Editing a nanobody against a bacterial DNA polymerase beta domain

We start with a nanobody that has no reliably predicted position on its target, the DNA polymerase beta domain region of a bacterial protein. Every structure and every effect on binding here is computed rather than measured.

The starting nanobody: QVQLQESGGGLVQAGGSLRLSCAASGQTSSLRDMGWFRQAPGKEREFVALILLRYGSTYYADSVQGRFTISRDNAETTVYLQMNSLKPEDTAVYYCAARDRGEIDTTSKFSYWGQGTQVTVSS

The target: MLTQEQILSLLRRNKAYLCHEYGVKTIGIFGSYAKGCATEESDVDVLVEFERPIGFRFVEFAEYLEKLLGRHVDVLTPAGVQGIRMAAVAMDIAGSVVCV

This is the structural model for those sequences.
């Protein structure tokens, strides 16, 4: 099973490419992998801030991360978190982020 | 197996509004995200909006940002596209699409598509 440290290491090693190719400003994980309670079935939850909106390349970015990590990946942005109706969920996400 | 059914298209004057609906049925628990694409005559199908079903996060094409809003019904897998401040260039067939959890290392594709609903914006 992939560990939190392995995820952070892979993202860290690839951060320069993500910044250059996709305009990534900041990137971190949240959810079960950030909290240390992930299972074999857990998606990797990624919070990312882009320098500029990337449009449809958002899907390409998520697929790149899935290939990199070998796990399904859910990608949120700060704007996406703001769109979450349940304030408690949005605050839980913000409070659990582990930055790369 | 998932089926998608769009509704709500029609003819509207420029500056007007329309709300499209997409009802998903079948094995919808496997769906990862749903979205809207559109295709104008003689053009390639283009992305309009996407919603991630787990968190409700939304993403938009630059051309519709601020004018269109994607949302969903909490109780059912029905997705809506609220289209405001419509322009003649928004004229297209609008398709609902859905993506489930696919194999890692394969090109992700939207596996499920609706039949399309026509939106026509007159000046």
């Amino acid at each position: 099973m992939l560990t939190q440290e392995q995820i952070l290491s892979l993202l860290r090693r690839n951060k320069a490419y993500l910044c250059h190719e996709y305009g990534v400003k900041t990137i971190g994980i949240f959810g079960s992998y950030a909290k240390g309670c992930a299972t074999e079935e857990s998606d990797v939850d990624v919070l990312v801030e882009f320098e500029r909106p990337i449009g449809f390349r958002f899907v390409e970015f998520a697929e790149y991360l899935e290939k990199l990590l070998g796990r399904h990946v859910d990608v949120l942005t700060p704007a996406g978190v703001q769109g979450i109706r349940m304030a408690a969920v949005a605050m839980d996400i913000a409070g659990s982020v582990v930055c790369v | 197996q998932v089926q998608l059914q769009e509704s709500g298209g029609g003819l509207v004057q420029a500056g007007g509004s329309l709300r499209l609906s997409c009802a998903a049925s079948g094995q919808t628990s496997s769906l990862r995200d749903m979205g809207w694409f559109r295709q104008a005559p003689g053009k390639e199908r283009e992305f309009v909006a996407l919603i991630l079903l787990r968190y409700g996060s939304t993403y938009y094409a630059d051309s519709v940002q601020g004018r269109f809003t994607i949302s969903r019904d909490n109780a059912e897998t029905t997705v809506y596209l609220q289209m405001n401040s419509l322009k003649p260039e928004d004229t297209a067939v609008y398709y609902c699409a859905a993506r489930d959890r696919g194999e890692i290392d394969t090109t992700s594709k939207f596996s499920y598509w609706g039949q399309g609903t026509q939106v026509t914006v007159s000046s």

Residues are numbered straight along each chain, with no antibody scheme. Each mutant is compared with the parent, the best nanobody so far.

The first mutant, R99K in CDR3, is far superior by the score. The nanobody now takes up a definite position, with K99 forming a salt bridge to the target's helical E66. Both side chains are positive, so perhaps lysine's small amine fits where arginine's broad tip does not. This mutant becomes the parent.

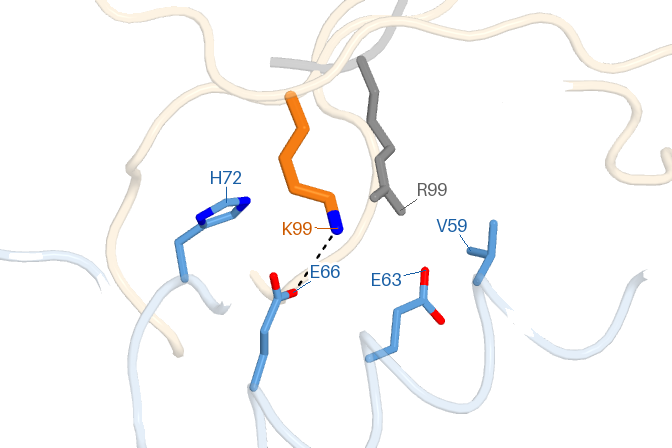
R99K, with the old side chain gray, the new one orange, and target residues V59, E63, E66 and H72 blue. Here and below, any dashes link polar atoms that lie close in one sampled model; the text goes by what most predictions agree on, which may be fewer bonds.

F110L, also in CDR3, is far inferior by the score. The parent's F110 only grazes the target's V59, yet with leucine the placement becomes uncertain. So light a contact does not explain the loss; the ring may support the loop itself.

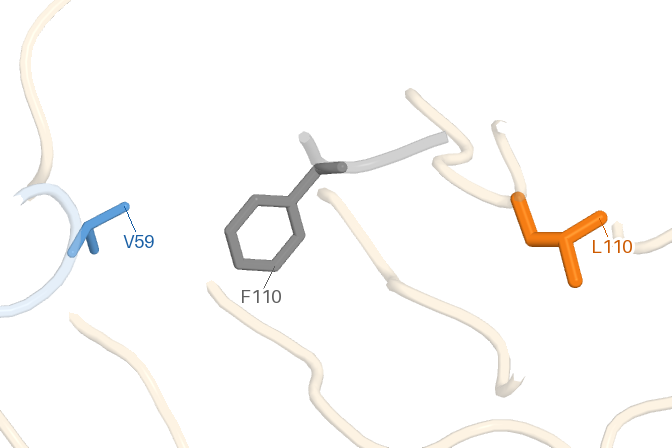
F110L laid onto the parent's pose, with target residue V59.

Pairing L50P with L52F in CDR2 gives a far inferior mutant. In the parent, L50 rests against the target's F58, and L52 brushes its strand at D74, V75 and L76. The mutant has no dependable placement. Proline could distort the backbone, or phenylalanine could crowd the strand.

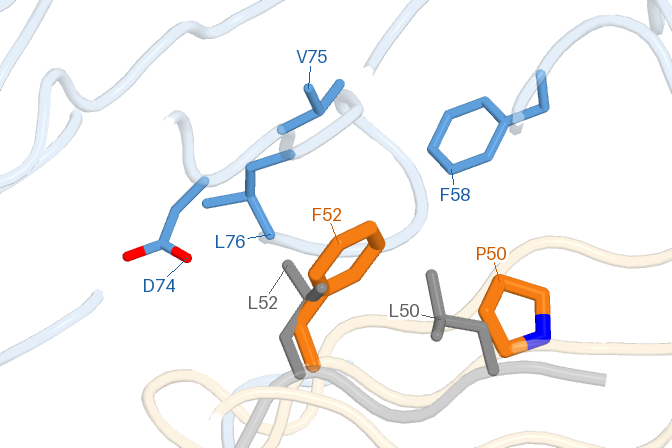
L50P and L52F, with target residues F58, D74, V75 and L76.

S57D in CDR2 with I104Q in CDR3 is far inferior too. S57 hydrogen-bonds to the backbone of the target's G80, and I104 lightly touches its G70. After the edits the complex is no longer well defined. Aspartate cannot donate a hydrogen bond as serine can, but either edit could be responsible.

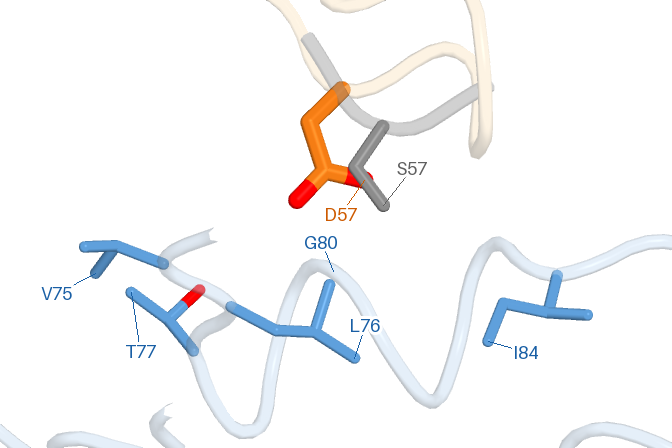
S57D, with target residues V75, L76, T77, G80 and I84.

In CDR1, R32Y proves far inferior by the score. The arginine lies against the target's H72 and forms a salt bridge with its D43. Tyrosine has no charge to offer that aspartate, which may be why the nanobody loses its footing.

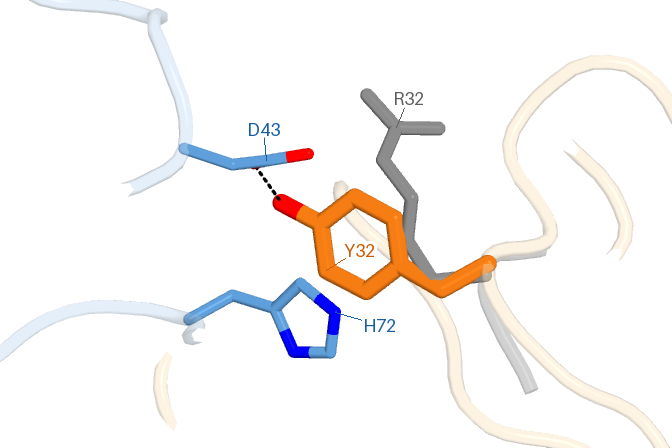
R32Y, with target residues D43 and H72.

Next come K99R and S108E in CDR3, together far inferior to the parent. Both original residues meet the target's E66, K99 by charge and S108 by packing. This mutant restores the starting arginine and puts an acid beside an acid, and either could account for its unsettled position.

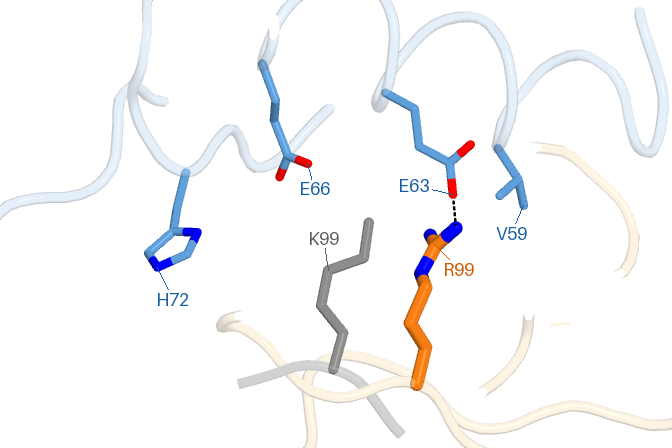
K99R, with target residues V59, E63, E66 and H72.

L50Y in CDR2 comes out about level by the score. Tyrosine keeps leucine's contact with the target's F58 and reaches its V59, while the nanobody's D33 gains packing against the target's H72. There seems to be room for a ring but no reward, so leucine stays.

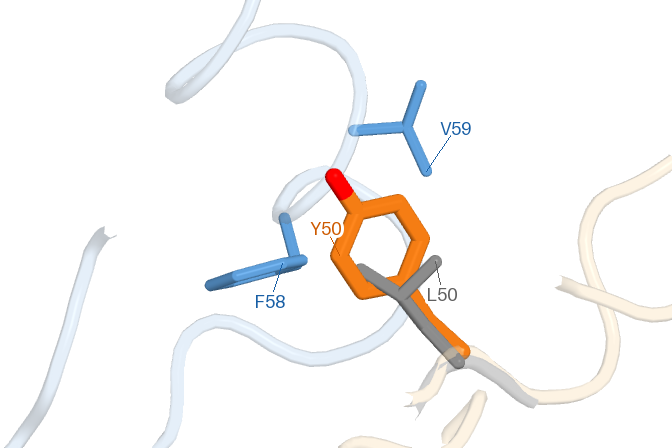
L50Y, with target residues F58 and V59.

With K99Y in CDR3, the mutant is inferior. Tyrosine leans on the target's H72 and gives up the salt bridge to its E66. The nanobody's K109 now pairs with E66 instead, apparently without making up for the lysine lost at 99.

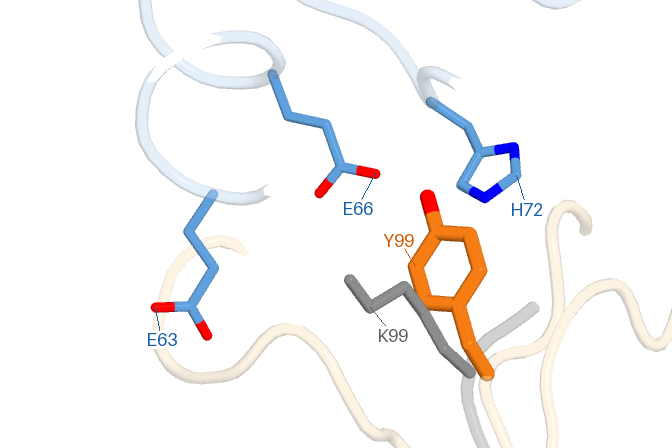
K99Y, with target residues E63, E66 and H72.

The CDR3 pair S108H and K109I is also inferior by the score. Histidine loses serine's packing on the target's E66 and finds no lasting partner. Isoleucine settles against the target's E63 and E66, where lysine only skimmed E63. Contact shifts between neighbours, and we cannot assign the cost to one edit.

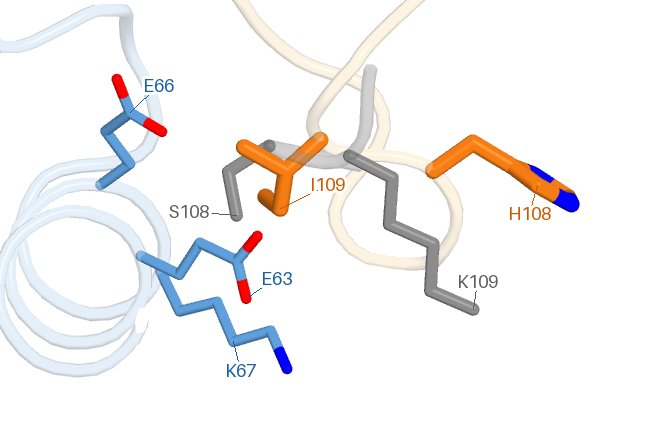
S108H and K109I, with target residues E63, E66 and K67.

S108E by itself is far inferior. Serine sits against the target's E66, and glutamate in its place leaves no clear binding position, plausibly through repulsion and added bulk. So this edit does harm even with K99 intact.

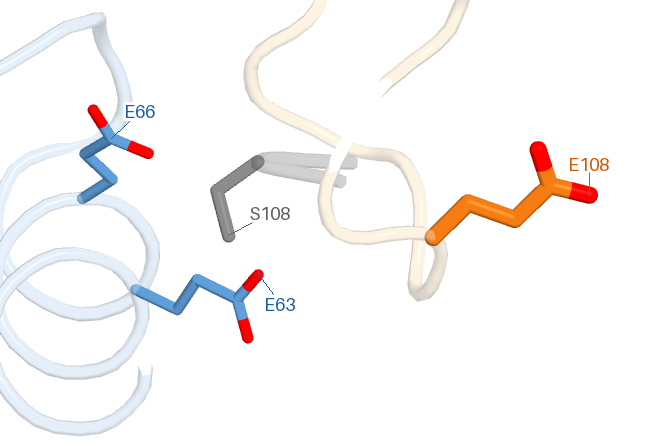
S108E laid onto the parent's pose, with target residues E63 and E66.

Combining L50I in CDR2 with S108G in CDR3 makes a mutant superior by the score. Isoleucine keeps the packing on the target's F58, while glycine eases off its E66, just brushing that residue and E63. Elsewhere, the nanobody's Y59 gains a hydrogen bond to the target backbone at T77, and its S57 loses the one at G80. The nanobody may be seating itself differently, though neither edit can take sole credit. Both carry forward.

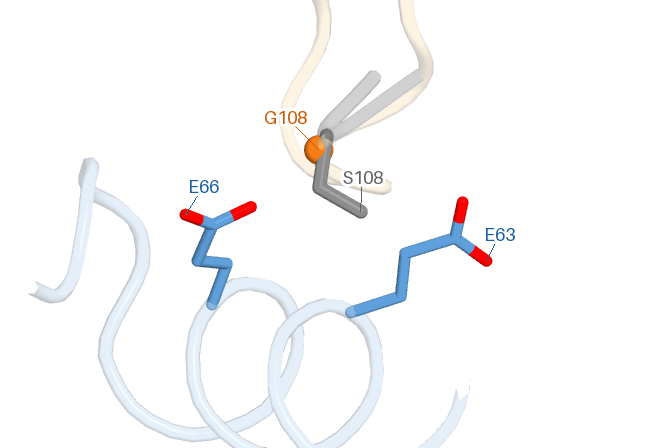
S108G, with target residues E63 and E66.

Against this new parent, S57L with Y59I in CDR2 is far inferior. S57 now only grazes the target's L76 and G80, but Y59 packs against its F58 and hydrogen-bonds to its backbone at V75 and T77. The mutant cannot be placed reliably. Losing the tyrosine is the likelier cause, though the pair does not prove it.

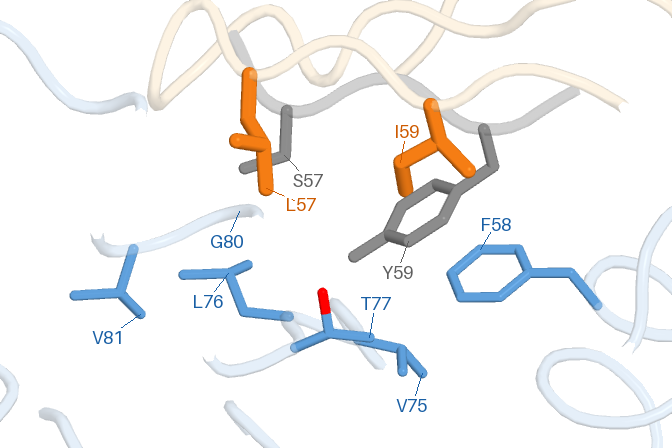
S57L and Y59I, with target residues including F58, V75, T77 and G80.

K109Y in CDR3 is superior by the score. The lysine has no steady partner in this parent, whereas tyrosine lies along the target helix at V59, A62, E63 and E66, and its backbone hydrogen-bonds to E63. A broad ring probably covers this surface better than a flexible chain. The nanobody's L52 also gains packing on the target's F58, and its R101 engages the target's D43 and E41 backbone. We keep this edit.

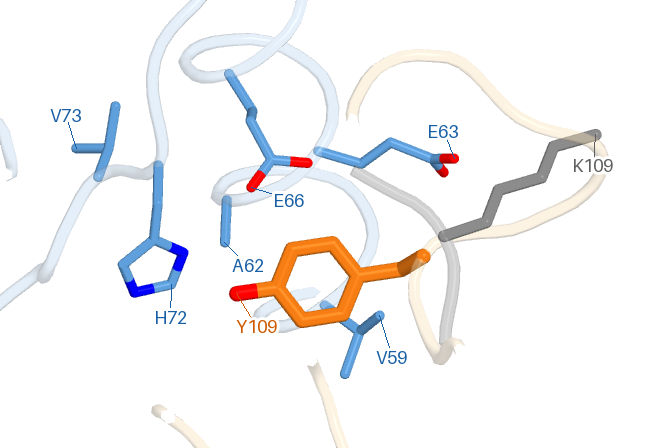
K109Y, with target residues including V59, A62, E63 and E66.

Y109F leaves the score essentially unchanged. Phenylalanine makes the same helix contacts and the same backbone hydrogen bond, suggesting that the ring matters and the hydroxyl is dispensable. The parent retains tyrosine.

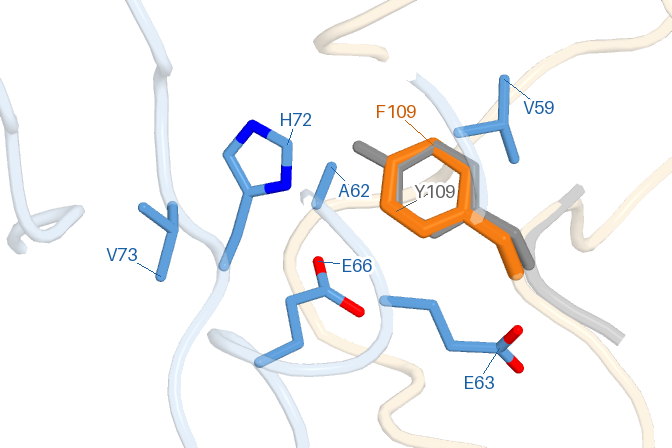
Y109F, with target residues including V59, A62, E63 and E66.

Back in CDR2, R54Y is inferior by the score. Arginine forms salt bridges with the target's D43, D45 and D74, while tyrosine holds on to nothing steadily. The nanobody's R32 picks up D74, but that acidic cluster appears to favor a positive charge at 54 as well.

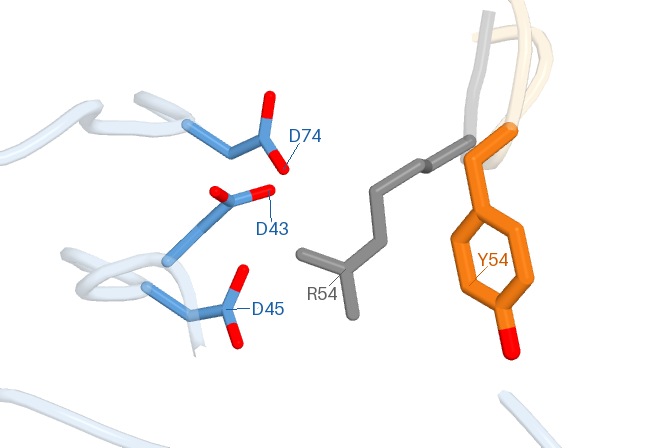
R54Y, with target residues D43, D45 and D74.

The mutant with L52R in CDR2 and F110Y in CDR3 is far inferior. In the parent, L52 and F110 make hydrophobic contacts with the target's F58 and V59, respectively. Both edits add polarity there, and either might explain why no convincing complex forms.

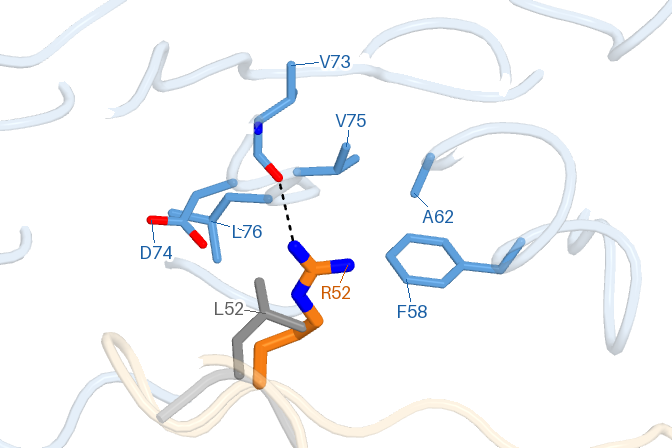
L52R, with target residues including F58, D74, V75 and L76.

S57A in CDR2 plus E103R in CDR3 is on a par with the parent. Alanine grazes the target's L76 and G80 much as serine does, and residue 103 hardly meets the target's E66 whichever charge it bears. Both positions look peripheral here, and neither edit is kept.

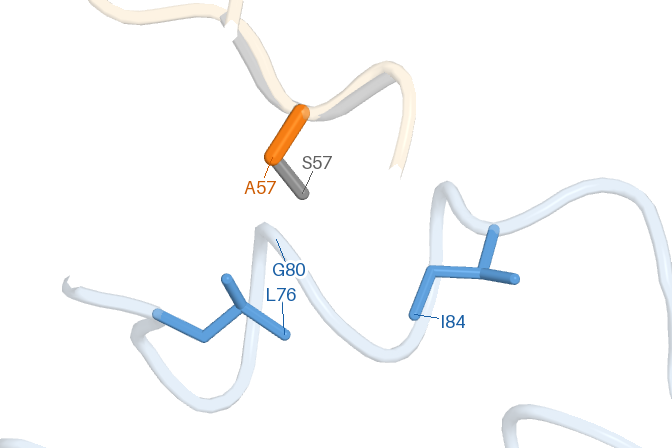
S57A, with target residues L76, G80 and I84.

The best design overall therefore carries L50I, R99K, S108G and K109Y. It is far superior to the start by the score, and its interface is predicted with confidence.

Its sequence: QVQLQESGGGLVQAGGSLRLSCAASGQTSSLRDMGWFRQAPGKEREFVAIILLRYGSTYYADSVQGRFTISRDNAETTVYLQMNSLKPEDTAVYYCAAKDRGEIDTTGYFSYWGQGTQVTVSS

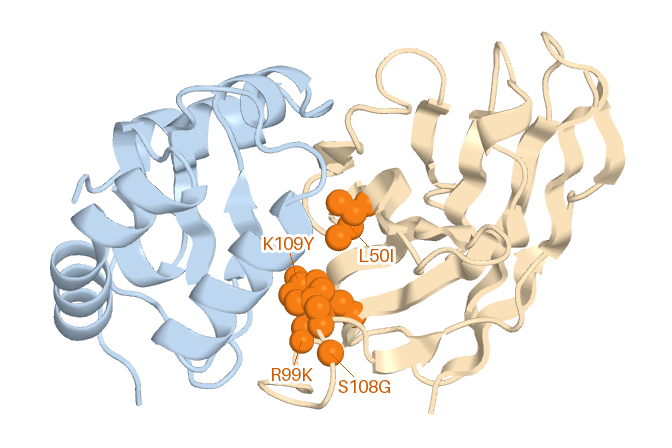
The final complex, with the target pale blue, the nanobody pale orange, and the side chains that differ from the start as orange spheres.

So what does this target want from a binder? The predictions favor positive charges facing its acids: the nanobody's R32, R54 and R101 at the target's cluster of D43, D45 and D74, and lysine, rather than arginine or tyrosine, at 99 facing the target's E66.

They also favor hydrophobic cover. The nanobody's I50 and L52 meet the target's F58, its F110 and framework F47 meet V59, and either tyrosine or phenylalanine at 109 lies along the helix. Its Y59 combines packing with hydrogen bonds to the target backbone. Its Y55 nestles among the target's F30, L76, I84, V89 and I93, although no mutant tests Y55 or F47.

Finally, the predictions favor a small residue at nanobody position 108 and argue against glutamate there, against tyrosine in place of R32 or R54, and against leucine at 110. Proline at 50, bulk or charge at 52, and the loss of Y59 also look risky, though that evidence comes only from paired edits.